An arginine on a loop, just ahead of a helix, is the most distinctive residue of this site on a DUF5615 domain-containing protein from Azospirillum. Its long side chain offers both a positive charge to pair with and a surface to pack against. The binder is an 88-residue minibinder that meets the target with two helices. All the complexes described here are computer models, so every binding outcome is a prediction rather than a measurement.

Target sequence: MFFLLDENVAKCCAEPTPVYTAQRSIHVEGLGPQAPDLDIFRFVLAAGCILVTKDGDDFESIMREWGEPVPMVVFPGATRAAEQRSLLLRAAAIIEDEVRQAPVRQFTFDGDGTLVSYDF

Starting binder sequence: HPMTERERKERDLLINKLNLEPEEADLPDAVADYKSAKRKAKKSSSKKMKAEYEQEAKDLVAYYKKTKIYVKQLKADIERLEAELAAM

Folding the sequences together gives this model.
Amino acid sequence: MFFLLDENVAKCCAEPTPVYTAQRSIHVEGLGPQAPDLDIFRFVLAAGCILVTKDGDDFESIMREWGEPVPMVVFPGATRAAEQRSLLLRAAAIIEDEVRQAPVRQFTFDGDGTLVSYDF
Amino acid sequence: HPMTERERKERDLLINKLNLEPEEADLPDAVADYKSAKRKAKKSSSKKMKAEYEQEAKDLVAYYKKTKIYVKQLKADIERLEAELAAM
């Protein structure tokens, strides 16, 4: 299981670490730079990975239209690059564990950096 | 498969160490961004744009304060975890 990082997520989130595995959508064969959100969504659904993005609304609209949700982590829009990496490092194991145990879930972070599940 | 106590502490120590350097290094960048936001607010002729830059500056102050506290906690947790692991 791995995190697929949308193009708007800080590239430092993809730096190698034993804590989690991540790939940038721009480096995925078949996606690449400026891949349509639908193509990213379809890749996440087929690969069984976890989407990470700053554009939760765009992907929520796709999931509603197609009726097939994917696990998703949404960074609040003002979240700085160092903060994105720190939040993912702290939350990755919890997110992976919840995705294994439960129906597909969406996650974000509150103002204190606490992981929060949400519905849309 | 549940982790042992030692494995859990080693993982927490690794996470804290990975976070410390970039979080601490972002503090001067946040100050520079704050100064830039304040300059843009002063130069802006649009009331809407001026208010947006002032809000950005306020958010950067809050981020800076939160991050200084977090860096202090990271350093304390690293020291604690190293001592605990050495005693095991």

The arginine is target Arg80. The target helix that follows it presents Ala82, Glu83, Arg85, Ser86, Leu89 and Arg90, while a separate loop brings Thr17, Pro18 and Val19 alongside. Each round mutates the incumbent, the best design so far, and is judged against it. The starting design is the first incumbent.

Round 1 makes Tyr63Ala, and the modelled interaction gets weaker. Tyr63, on the binder's second helix, lays its ring against target Arg80 and Glu83. Alanine leaves only a methyl group, which probably cannot cover the same surface, although the variant has no reliable bound pose in which to check this.

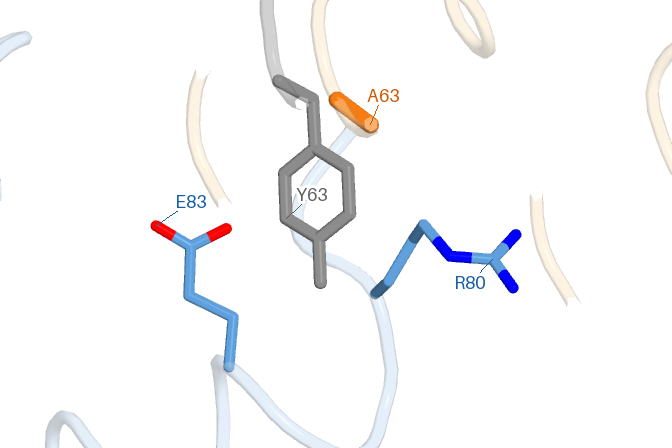
Tyr63Ala beside target Arg80 and Glu83, with the old side chain in gray, the new one in orange and the target's residues in blue. In every panel, a dashed line is a polar contact in that particular model; the discussion ignores those that don't recur across predictions.

In round 2, Glu23Ala/Ala30Asp/Asp33Ser ranks lower. On the first helix, Glu23 hydrogen bonds to target Ser86, Ala30 grazes target Arg80, and Asp33 forms a salt bridge with that arginine. The mutations remove both acids and put a new one between them. That may be a poor exchange, but the variant's placement is uncertain and the three effects cannot be separated.

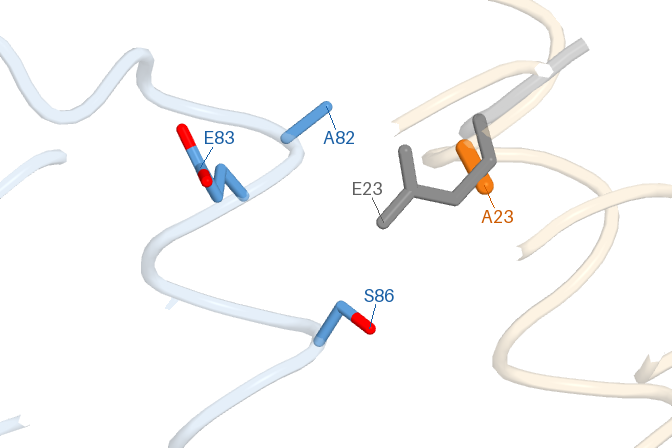
Glu23Ala near target Ala82, Glu83 and Ser86, with the variant overlaid on the incumbent's pose.

Round 3 tries Tyr63Arg, which weakens the modelled interaction and yields no dependable pose. Arginine could in principle pair with target Glu83, but it would also bring a positive charge close to target Arg80. Taken with the alanine result, this suggests that the neutral aromatic ring suits the spot better than a small or a basic side chain.

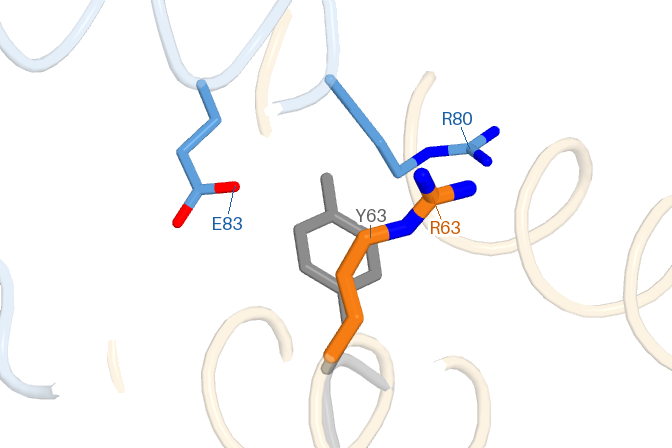
Tyr63Arg with target Arg80 and Glu83, superimposed on the incumbent's pose.

Leu18Tyr/Asp29Gln/Leu60Trp, in round 4, ranks below the incumbent. Binder Leu18 makes a hydrophobic contact with target Leu89, whereas Asp29 and Leu60 only brush target Arg80. Two bulky rings might crowd the interface, and glutamine removes a negative charge near the arginine. With no trustworthy model of the complex, these remain possibilities.

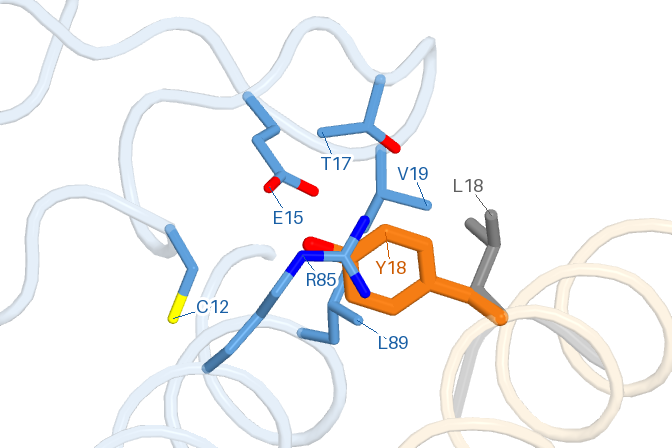
Leu18Tyr among target Thr17, Val19, Arg85 and Leu89, placed on the incumbent's pose.

Round 5 brings Asp26Glu/Ala30Gly/Tyr70Gln, and the modelled interaction is weaker. Binder Asp26 pairs with target Arg80 and rests against Ala82, while binder Tyr70 hydrogen bonds to target Ser86 and lies against Arg90. The variant lengthens the acid, gives up the ring and puts a flexible glycine into the first helix. Any of these could matter, and its binding position is left unresolved.

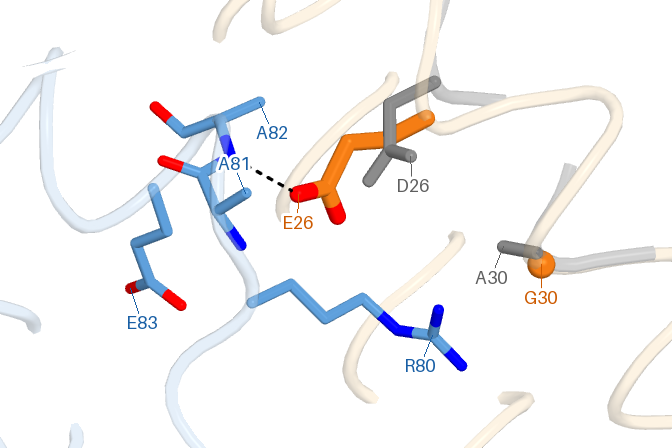
Asp26Glu and Ala30Gly beside target Arg80, Ala81, Ala82 and Glu83.

With Asp33Glu in round 6, the design ranks lower. Glutamate keeps the charge that lets Asp33 bridge to target Arg80 but carries it one carbon farther out, on a more flexible side chain. No pose is assigned with confidence. Since the mutation comes alone, it suggests that reach matters here as well as charge.

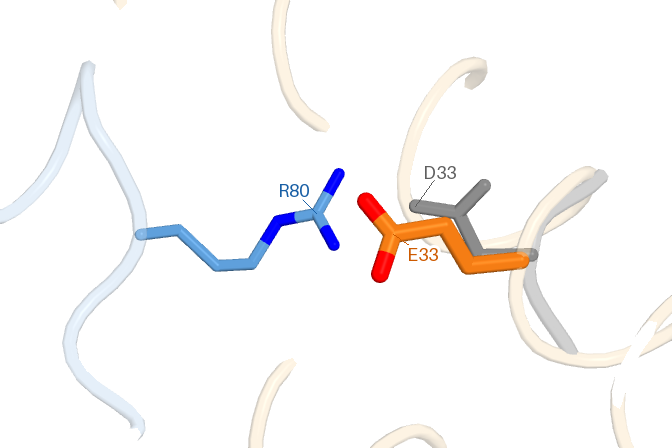
Asp33Glu and target Arg80, with the variant laid over the incumbent's pose.

Round 7 makes Asp29Gly, for a weaker modelled interaction and another uncertain pose. Binder Asp29 has only a glancing contact with target Arg80, so direct contacts explain little. Its charge may help attract the arginine from a distance, or glycine may loosen the helix that holds Asp26 and Asp33.

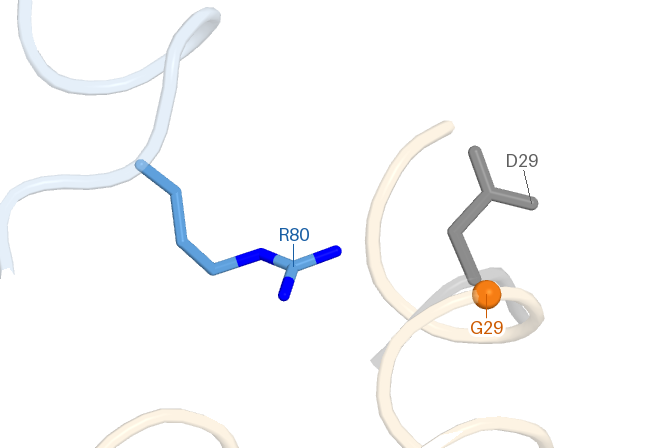
Asp29Gly next to target Arg80.

In round 8, Asp26Trp/Asp29Gln/Ala30Leu ranks lower. Tryptophan cannot reproduce the salt bridge from Asp26 to target Arg80, glutamine neutralizes a neighboring acid, and leucine adds bulk where alanine just reaches the arginine. Trading so much charge for bulk plausibly suits this basic residue poorly, though the model cannot place the variant reliably.

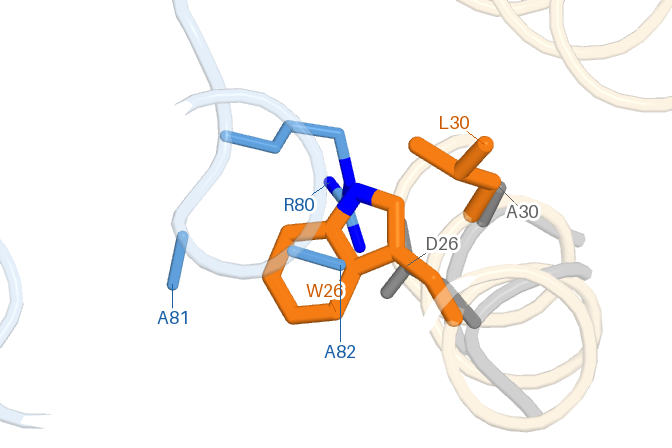
Asp26Trp and Ala30Leu near target Arg80, Ala81 and Ala82, overlaid on the incumbent's pose.

Round 9 makes Asn19Val, and the modelled interaction gets much stronger. On the first helix, Asn19 presses a polar amide against target Ser86 and Leu89. Valine touches the same residues with a compact hydrocarbon side chain, probably a better partner for the leucine and one with no hydrogen bonding needs to satisfy.

The surroundings shift too. Binder Pro22 comes to rest on target Ala82, while binder Ile15 leaves target Leu89 and binder Tyr70 loses its contacts with target Ser86 and Arg90. The design advances despite those losses, and the Asn19Val variant becomes the incumbent.

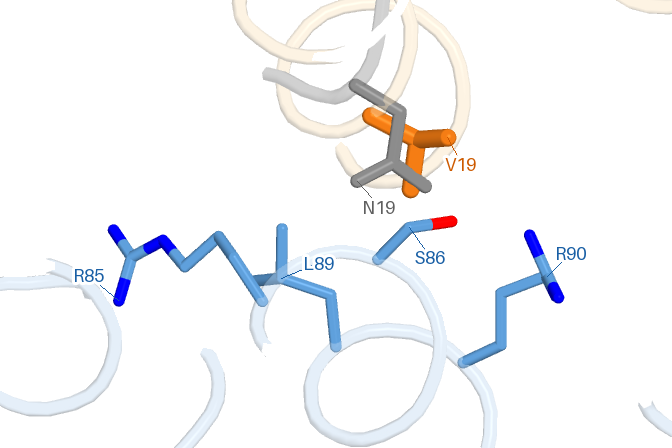
Asn19Val with target Arg85, Ser86, Leu89 and Arg90.

Leu18Asn, in round 10, ranks far lower. Like the leucine, the asparagine touches target Leu89, and it adds a hydrogen bond to target Thr17 and a contact with target Val19. Elsewhere, binder Ile15, Val19 and Pro22 come away from target Arg90, Ser86 and Ala82, respectively. The new hydrogen bond apparently does not repay the cost of putting an amide into a hydrophobic patch.

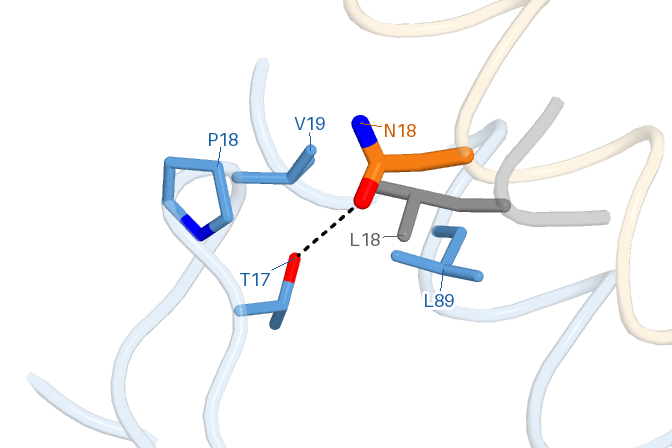
Leu18Asn among target Thr17, Pro18, Val19 and Leu89.

Round 11 tries Leu14Ile, and the modelled interaction weakens. In these models both side chains only skim target Pro18, so the contacts do not account for the drop. One possibility is that isoleucine, which branches close to the backbone, sits less comfortably in this part of the first helix.

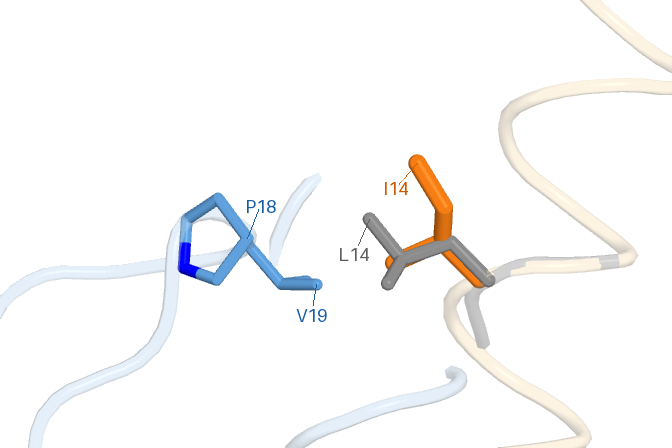
Leu14Ile beside target Pro18 and Val19.

In round 12, Val19Thr/Ala30Val/Glu52Lys ranks lower. Threonine has roughly valine's shape, with a hydroxyl replacing one methyl, and it keeps target Ser86 but loses Leu89. Binder Val30 now sits against target Arg80, and position 52 has no lasting target contact before or after. Binder Ile15 regains target Leu89, while Pro22 and Tyr63 lose target Ala82 and Glu83, respectively. The added polarity at position 19 is a plausible cause, but it is not tested alone.

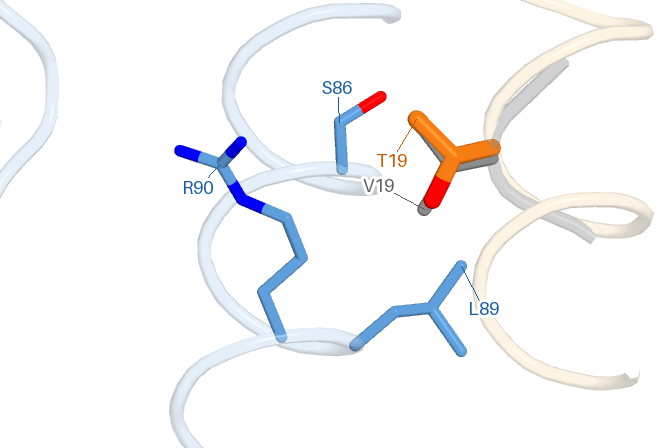
Val19Thr with target Ser86, Leu89 and Arg90.

Round 13 combines Val19Leu/Pro22Gly/Asp77Met, and the modelled interaction becomes much weaker. The longer Leu19 reaches target Arg90 as well as Ser86 and Leu89, but Gly22 has almost no contact with target Ala82, and position 77 stays off the interface. Binder Ile15 also loses target Arg90, and binder Glu23 no longer lies against Ser86. Either an oversized side chain at 19 or the missing one at 22 could disturb how the helix is seated.

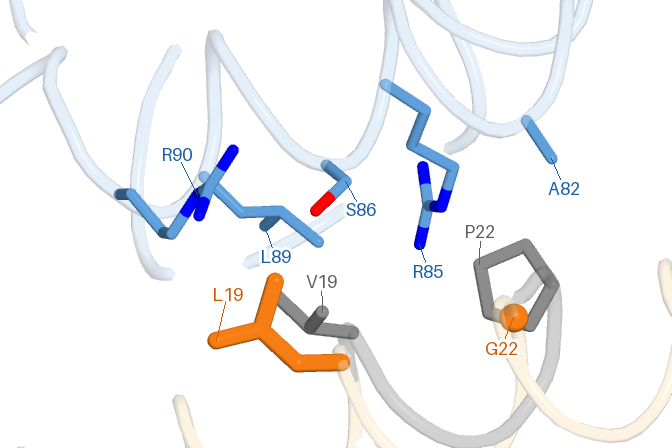
Val19Leu and Pro22Gly along target Ala82, Arg85, Ser86, Leu89 and Arg90.

With Asp33Tyr in round 14, the design ranks far lower and has no credible bound pose. A neutral ring might stack on target Arg80, but it cannot form the salt bridge that aspartate does. Together with the glutamate result, this points to a preference for a short acid at position 33.

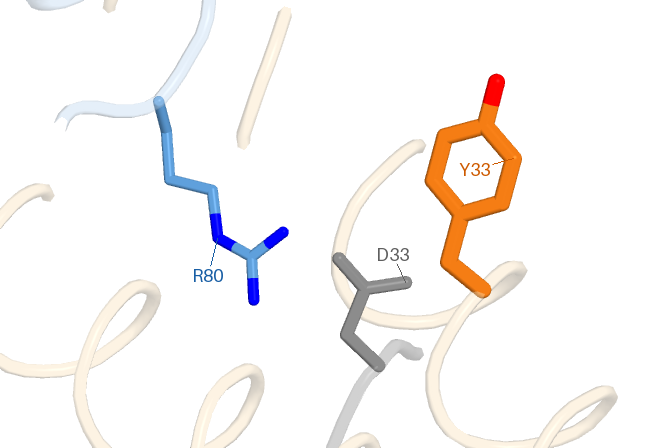
Asp33Tyr next to target Arg80.

Round 15 makes Val61Ala, which leaves the modelled interaction about the same. Neither side chain at this second-helix position makes a sustained contact with the target, so trimming it takes nothing obvious from the interface. The incumbent stays, with its Val61.

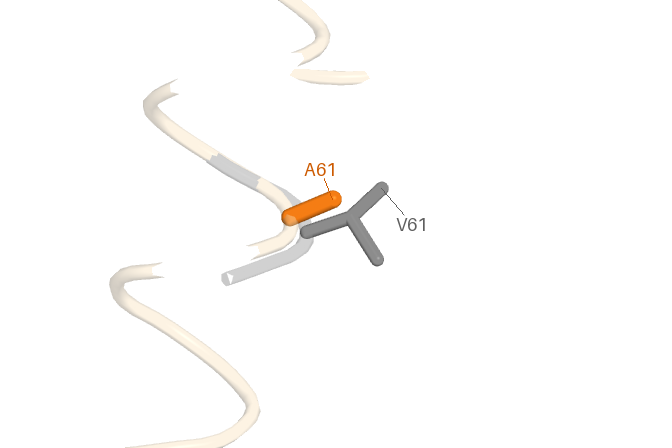
Val61Ala, with no target residue near enough to be drawn.

In round 16, Pro22Val/Ala30Val/Arg80Lys ranks far higher. The arginine mutated here is the binder's own Arg80, on its second helix, and neither it nor the lysine holds a target contact. Val22 keeps proline's contact with target Ala82 and extends to Arg85. Val30 settles against target Arg80, which alanine only grazed.

Farther off, binder Lys66 gains a hydrogen bond to the backbone of target Gly111, and binder Tyr70 returns to target Arg90. Binder Ile15 loses that arginine, and binder Val19 and Glu23 stop packing against target Ser86. The two new valines probably fill the interface more fully, but neither can be credited alone, and Ala30Val also appears in the lower-ranked variant of round 12. All three mutations pass into the new incumbent.

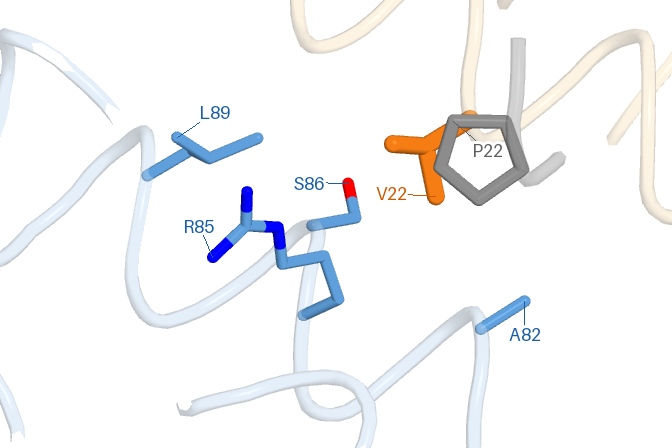
Pro22Val with target Ala82, Arg85, Ser86 and Leu89.

Round 17 tries Val19Ile/Asp29Glu/Leu60Ile, and the modelled interaction gets weaker. Binder Val19 now lies against target Leu89 and Arg90, and isoleucine does the same. Glu29 remains at the fringe of target Arg80, while Ile60 loses leucine's faint touch there. Binder Arg11 gains a contact with target Ala93 and a salt bridge to Asp97, and binder Glu23 bridges to target Arg90. These look like gains, so the contacts leave the decline unexplained.

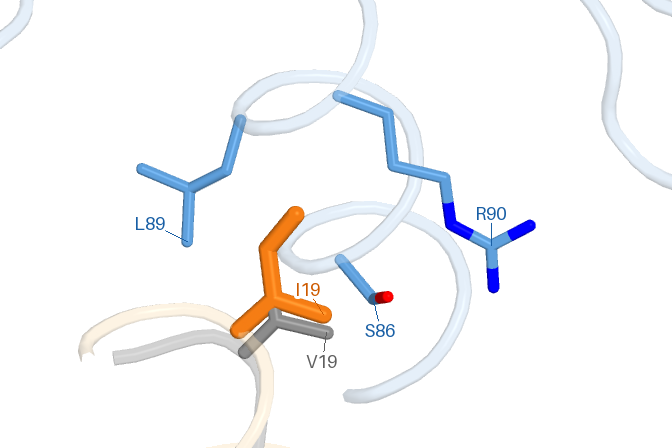
Val19Ile beside target Ser86, Leu89 and Arg90.

Val19Ile/Asp33Glu/Asp59Glu, in round 18, ranks lower. Ile19 again keeps target Leu89 and Arg90, Glu33 preserves the salt bridge to target Arg80, and position 59 makes no persistent target contact. Binder Arg11 again reaches target Ala93. Each mutation adds just one carbon, and the contacts reveal no clear defect. Asp33Glu is a reasonable suspect because it ranks lower by itself in round 6, though isoleucine may contribute.

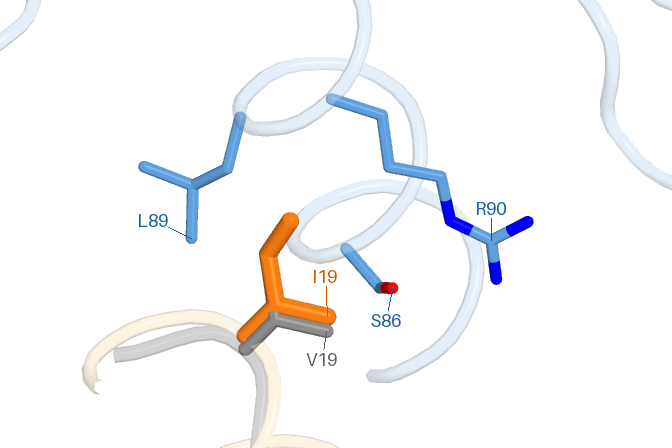
Val19Ile facing target Ser86, Leu89 and Arg90.

Round 19 makes Val19Asp, and the modelled interaction is weaker. Aspartate hydrogen bonds to target Ser86 and forms a salt bridge with Arg90, packing against both, but it gives up valine's contact with Leu89. Binder Ile15 and Asn16 also engage target Arg90, while binder Tyr70 loses its packing there. The likely lesson is that these polar links do not make up for the lost hydrophobic contact and the cost of stripping water from a charge.

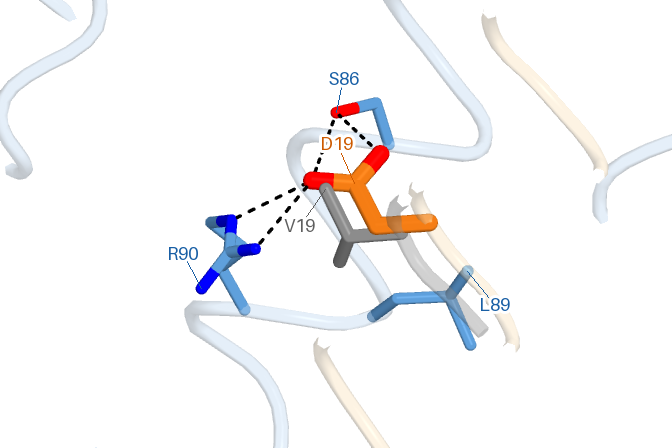
Val19Asp with target Ser86, Leu89 and Arg90.

The best design overall is the incumbent from round 16, carrying Asn19Val/Pro22Val/Ala30Val/Arg80Lys. It ranks far higher than the starting design, and its interface is predicted with confidence.

Final binder sequence: HPMTERERKERDLLINKLVLEVEEADLPDVVADYKSAKRKAKKSSSKKMKAEYEQEAKDLVAYYKKTKIYVKQLKADIEKLEAELAAM

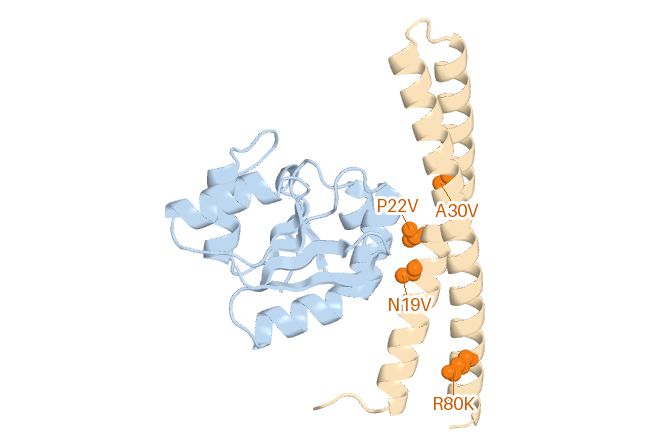
The whole final complex, with the target in pale blue, the binder in pale orange and the side chains that differ from the start as orange spheres.

Around target Arg80, the predictions favor short acids backed by packing: binder Asp26 and Asp33 supply salt bridges, while Val30 and the ring of Tyr63 lie against the arginine. Single mutations support keeping Asp33, Tyr63 and the nearby Asp29. The evidence for Asp26 and Val30 comes from contacts and combined mutations.

Along the target helix, the models favor aliphatic side chains of modest size: Leu18 against target Leu89, valine at binder position 19 against Leu89 and Arg90, and Val22 against Ala82 and Arg85. Binder Leu14 and Ile15 cover target Pro18 and Val19. Hydrogen bonds from binder Glu23 to target Ser86, Lys66 to the Gly111 backbone and Tyr70 to Arg90 complete the interface, though none is tested in isolation.

The predictions argue against polar side chains at binder positions 18 and 19, even when they form new hydrogen bonds or salt bridges, and against lengthening or neutralizing Asp33 or giving up the ring at 63. More tentatively, they discourage anything larger than valine at 19, and glycine along the binding face of the first helix.